Researcher: A single tyrosine sits among the leucines and charged side chains of this site on the YcgL domain-containing protein IPK77_01640. The binder is an antibody Fv.

The target sequence: MKLITQIYRSKKEEGMYLYVRKDEGLTRIPDDLLKLFGKPEPAMVLVLTPEKKLAHAKADVVIEQIEEKGFYLQLPPRDQQDQEAKTIRSKNSKLSG

The starting design: VH: EVQLVQSGAEVKKPGSSVKVSCKASGGIFRRYVISWVRQAPGQGLEWMGAIPFFSGKANYAQKFQGRVTITADESTSTAYMELSSLRSEDTAVYYCARGLLNRYYFEYWGQGTLVTVSS VL: NFMLTQPHSVSESPGKTVTISCTRSSGKIGRYFLQWYQQRPGSAPTTVIYEGNKRPSGVPDRFSGSIDSSSNSASLTISGLKTEDEADYYCQSIDFSKDQMIFGGGTKLTVL

Modeller: Every structure and outcome here is a prediction, with no binding measurement behind it. Numbering runs sequentially along each chain. Binder residues carry HC or LC for heavy or light chain; the rest are the target's.

Researcher: Classify HC R31Y as affinity-enhancing, affinity-reducing or neutral.

Modeller: Predicted to be affinity-enhancing, and it carries forward. The arginine's salt bridge to E13 becomes a hydrogen bond, while the tyrosine keeps M16, L75 and P76 and reaches L36. An aromatic ring probably suits this largely nonpolar patch better.

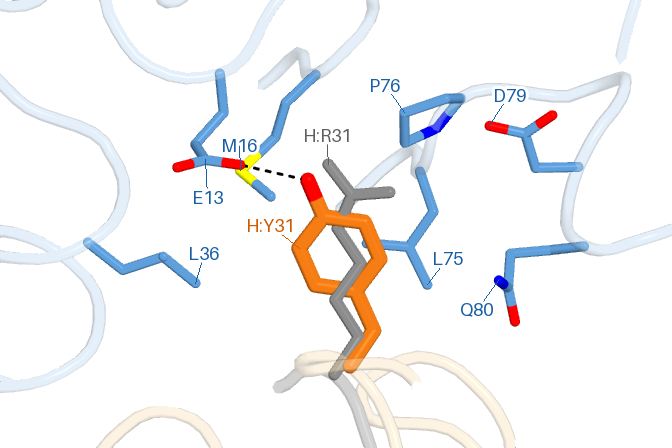
HC R31Y near E13, M16, L36, L75 and P76, with the old side chain gray, the new one orange and target residues blue. Here and below, any dashes link polar atoms that lie close in one sampled model; a bond that most other predictions lack is treated as absent in the text.

Researcher: Does HC N102V strengthen or weaken the complex?

Modeller: Neither, as modelled, so asparagine stays. Valine gives up the hydrogen bond to L73's backbone and the contact with L75. In a shifted pose it meets F71 and its backbone bonds to K69, which may compensate.

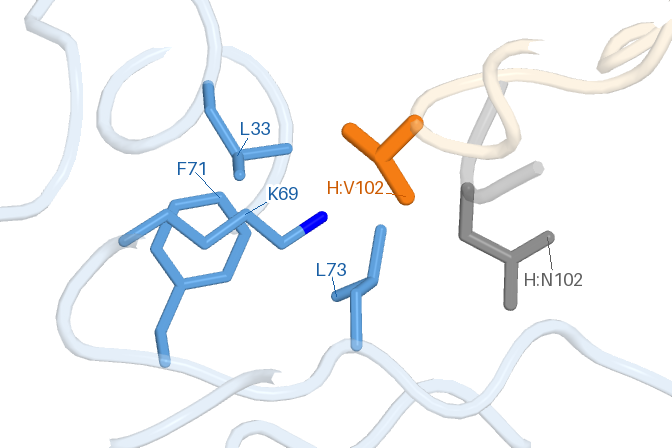
HC N102V near K69, F71 and L73, with the old binder overlaid on the new pose.

Researcher: Does LC R31K weaken binding?

Modeller: No, predicted binding looks unaffected, and arginine remains. Lysine loses the salt bridge to D60 but keeps the backbone hydrogen bond to E64, suggesting that the bridge is dispensable here.

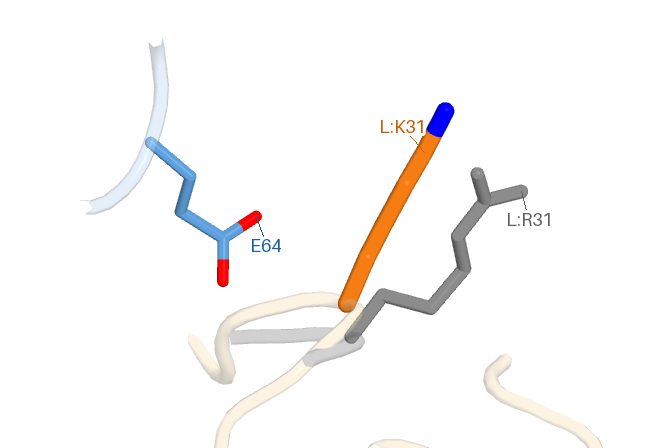
LC R31K beside E64, with the old binder overlaid on the new pose.

Researcher: Is the HC Y108N variant likely to gain or lose affinity?

Modeller: Neither is expected, and it is set aside. This CDR-H3 position has no lasting contact with the target as either residue.

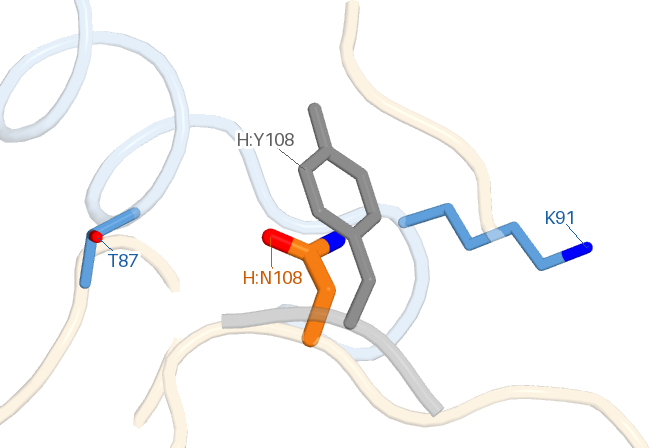
HC Y108N with T87 and K91.

Researcher: How's binding affected by HC R30K + HC L101P + HC R103G + HC Y104F?

Modeller: Negatively, in the prediction, so none is kept. Proline only grazes L73, where leucine rests against it, and phenylalanine lacks the hydroxyl that bonds to K69. HC K30 still pairs with E13, and HC 103 has no stable contact either way. The lost contacts or altered loop flexibility could be responsible.

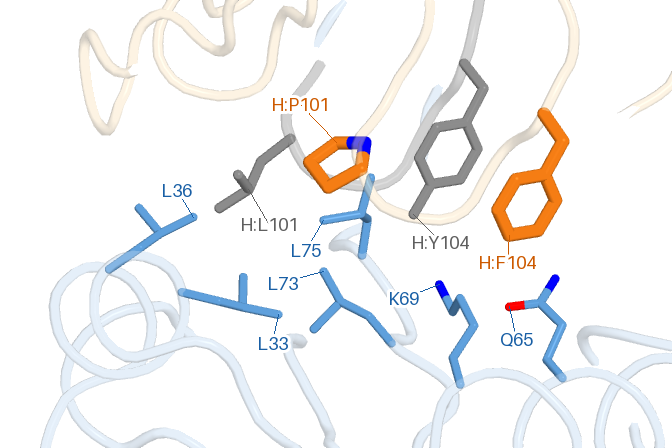
HC L101P + HC Y104F near Q65, K69, L73 and L75.

Researcher: How would you classify HC S55G?

Modeller: Neutral for computed affinity, so serine stays. Its faint contact with D32 disappears, and as the pose moves, HC K57 replaces HC F54 against that aspartate.

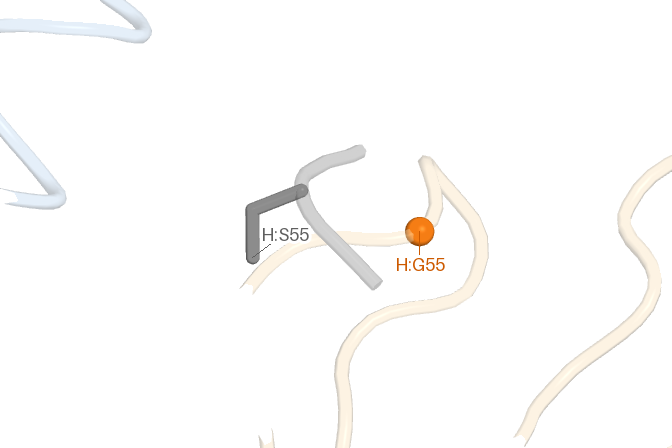
HC S55G, with the old binder overlaid on the new pose and no target residue near enough to draw.

Researcher: Does LC Y32N strengthen or weaken the complex?

Modeller: It strengthens the modelled complex greatly and joins the best design so far. Tyrosine lies against D60, V61 and E64, hydrogen bonding to D60. Asparagine keeps that bond and the V61 contact, and bonds to E64 through both side chain and backbone. A compact amide seems to fit this acidic helix better. The pose also shifts, pairing HC R30 with E84 and taking HC Y31 off L36, so the gain may not be wholly local.

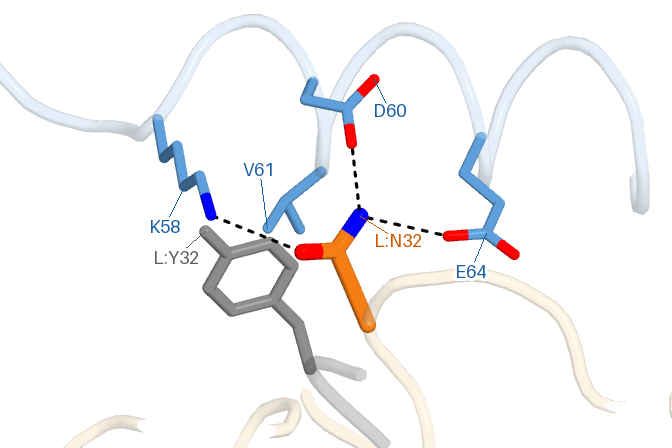
LC Y32N among K58, D60, V61 and E64.

Researcher: Does HC F29V + LC F33L + LC N53S + LC K54Q weaken binding?

Modeller: No, it is predicted to strengthen it, and all four carry forward. LC L33 keeps E64 but leaves Q65. LC Q54 only brushes K58 and V61, whereas the lysine lies against K58. LC 53 stays marginal, and HC 29 stays out of steady contact. Removing a positive charge beside K58 might help, but the contacts don't clearly explain the gain, especially as the E84 salt bridge goes.

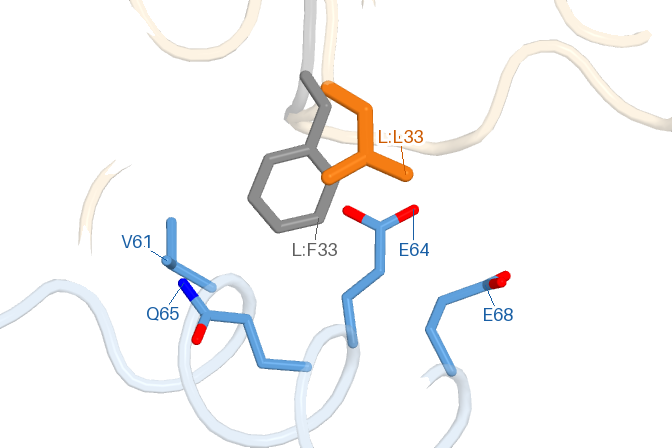
LC F33L near V61, E64, Q65 and E68.

Researcher: Assess whether HC I28Q + HC N102A + HC Y104E + LC L33V gains or loses affinity.

Modeller: Predicted affinity holds, and the variant is not adopted. Alanine loses the asparagine's hydrogen bonds, but HC R103 takes over the one to L73's backbone. HC E104 forms a salt bridge with K69 and bonds to Q65, while HC Q28 and LC V33 make little contact. Gains and losses may cancel.

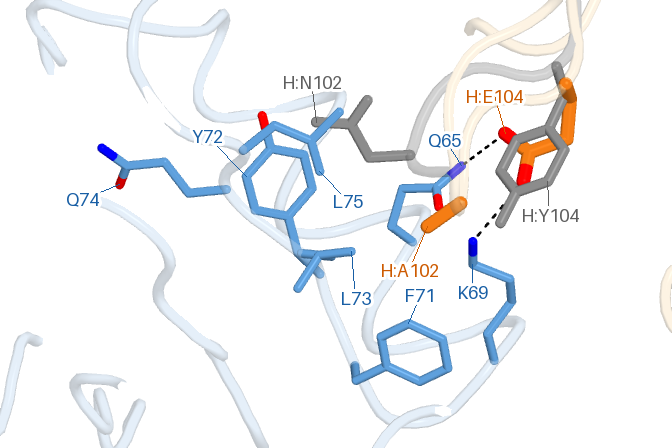
HC N102A + HC Y104E near Q65, K69, Y72 and L73.

Researcher: How's binding affected by HC Y31E + HC F54K + HC N102D + LC F96W?

Modeller: Very negatively, by prediction, so it is dropped. No reliable pose emerges, leaving the new contacts unknown. Three substitutions put charges where the old side chains touch nonpolar residues such as M16, L33 and L73. That is plausibly costly, though tryptophan's bulk beside E68 and K69 could matter too.

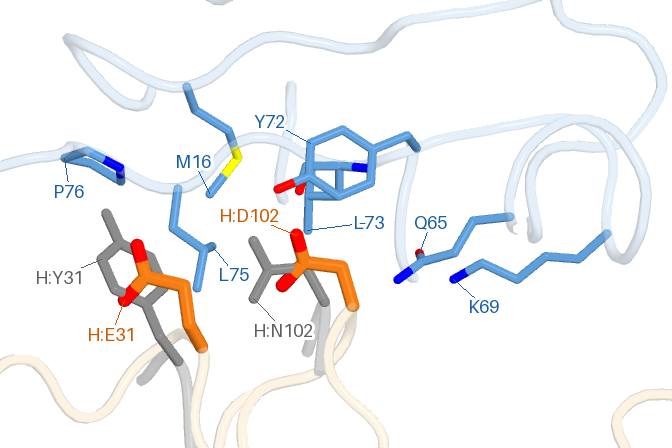
HC N102D + HC Y31E near M16, L73 and L75, with the variant placed on the earlier design's pose.

Researcher: Classify HC L101F + HC N102M + LC N32H + LC F96H.

Modeller: Strongly affinity-reducing, as computed, and not kept. HC F101 reaches L33 and L36, but HC F54 loses D32 and L33. Methionine forfeits the hydrogen bonds to Q65, Y72 and L73, and LC H32 loses side-chain bonds to K58 and E64. LC H96 keeps the same neighbours. Added packing apparently cannot offset these losses.

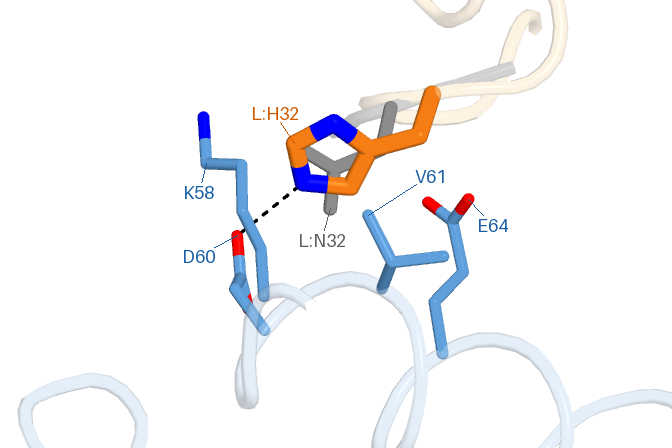
LC N32H among K58, D60, V61 and E64.

Researcher: Does HC Y31R + HC Y104D + LC N32Y + LC Q54K strengthen or weaken the complex?

Modeller: It weakens the predicted complex greatly and is discarded. HC R31 pairs with E13 but leaves M16 and L75, and LC Y32 loses much of the asparagine's hydrogen bonding. HC D104 trades packing for a salt bridge to K69, while LC K54 skims K58. Undoing two individually favorable substitutions probably explains much of the drop.

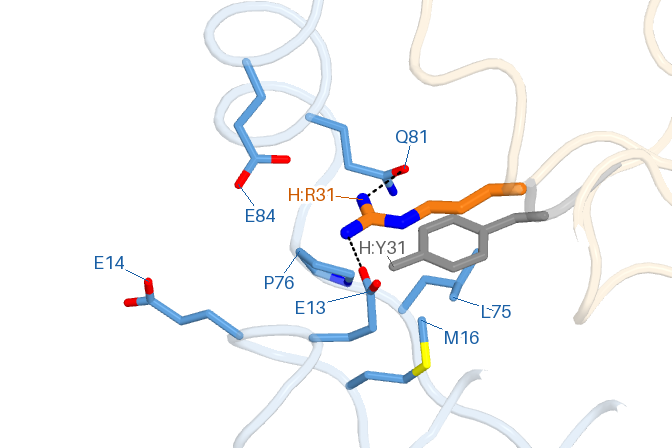
HC Y31R near E13, M16, L75 and P76.

Researcher: Does HC S55N + LC G30R + LC R31T + LC Q54I weaken binding?

Modeller: Yes, it is expected to, so the best design so far stands. HC N55 bonds to D32, LC R30 pairs with E68 and LC I54 rests on K58. Threonine, however, loses LC R31's packing and its salt bridges to D60 and E67. Since lysine is tolerated earlier, a long positive side chain may matter there, though this variant doesn't isolate it.

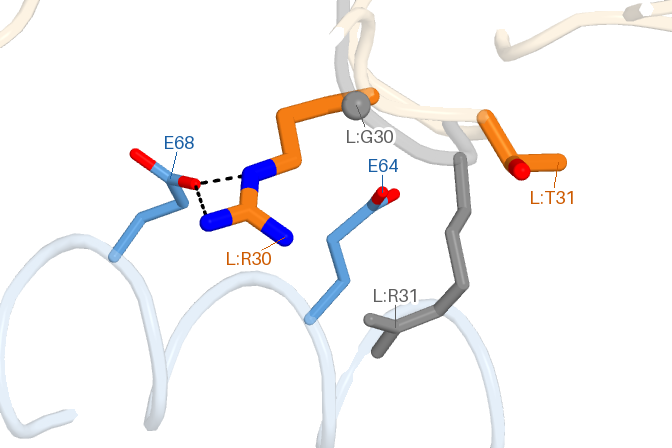
LC R31T + LC G30R near E64 and E68, with the old binder overlaid on the new pose.

Researcher: Is HC R30K alone likely to gain or lose affinity?

Modeller: Neither, in the model, and arginine stays. Lysine preserves the E13 salt bridge and the L36 contact, so either positive residue seems to serve.

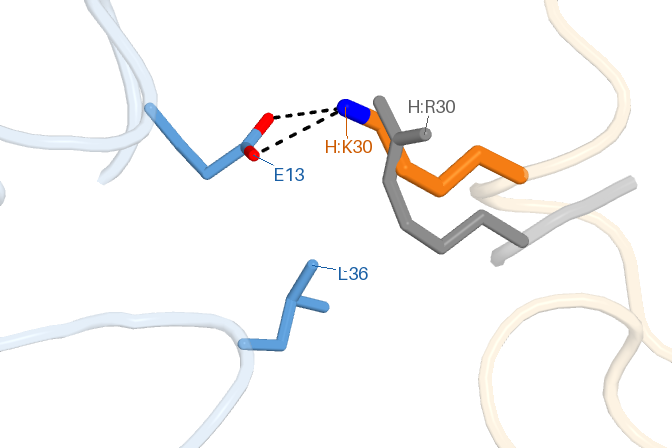
HC R30K beside E13 and L36.

Researcher: How's binding affected by HC F54H?

Modeller: Predicted binding hardly changes, and phenylalanine remains. Histidine loses L33 but still lies against D32 and L36, which may be enough.

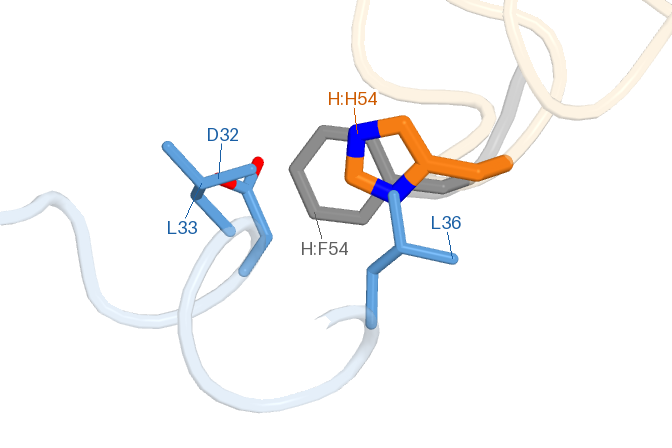
HC F54H near D32, L33 and L36.

Researcher: How would you classify HC I28L?

Modeller: Neutral, by prediction, so it is not taken up. Isoleucine just reaches D79, whereas leucine meets Q81 and E84, and HC R30 pairs with E84 while leaving L36. The rearrangement brings no evident net benefit.

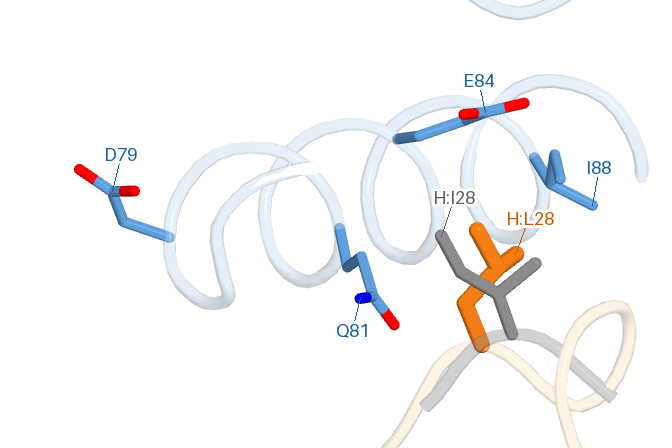
HC I28L near D79, Q81, E84 and I88.

Researcher: Which design is best overall?

Modeller: The one with HC F29V + HC R31Y + LC Y32N + LC F33L + LC N53S + LC K54Q. It is predicted to bind far better than the start, with a confidently modelled interface.

Its sequence: VH: EVQLVQSGAEVKKPGSSVKVSCKASGGIVRYYVISWVRQAPGQGLEWMGAIPFFSGKANYAQKFQGRVTITADESTSTAYMELSSLRSEDTAVYYCARGLLNRYYFEYWGQGTLVTVSS VL: NFMLTQPHSVSESPGKTVTISCTRSSGKIGRNLLQWYQQRPGSAPTTVIYEGSQRPSGVPDRFSGSIDSSSNSASLTISGLKTEDEADYYCQSIDFSKDQMIFGGGTKLTVL

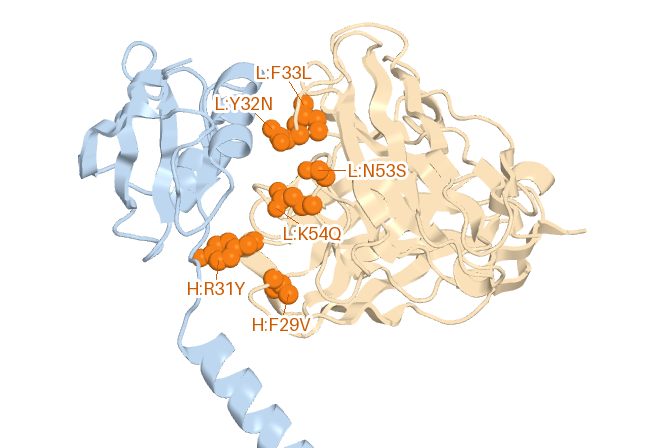
The final complex, with the target pale blue, the binder pale orange and side chains that differ from the start as orange spheres.

Researcher: What does this target want from a binder?

Modeller: Most clearly, the predictions favor a small hydrogen-bonding amide at LC 32, facing K58, D60 and E64, and tyrosine at HC 31, covering M16, L75 and P76 while bonding to E13. Long positive side chains appear to suit HC 30 and LC 31, beside acidic residues, and either ring tried alone at HC 54 serves against L36.

HC L101 and HC N102 cover L73, while HC Y104 and LC F96 hold K69, although valine is tolerated at HC 102. The predictions argue against bulky rings at LC 32. Less certainly, because those substitutions come in groups, they also argue against proline at HC 101, a short side chain at LC 31 and new charges against the leucine-rich surface.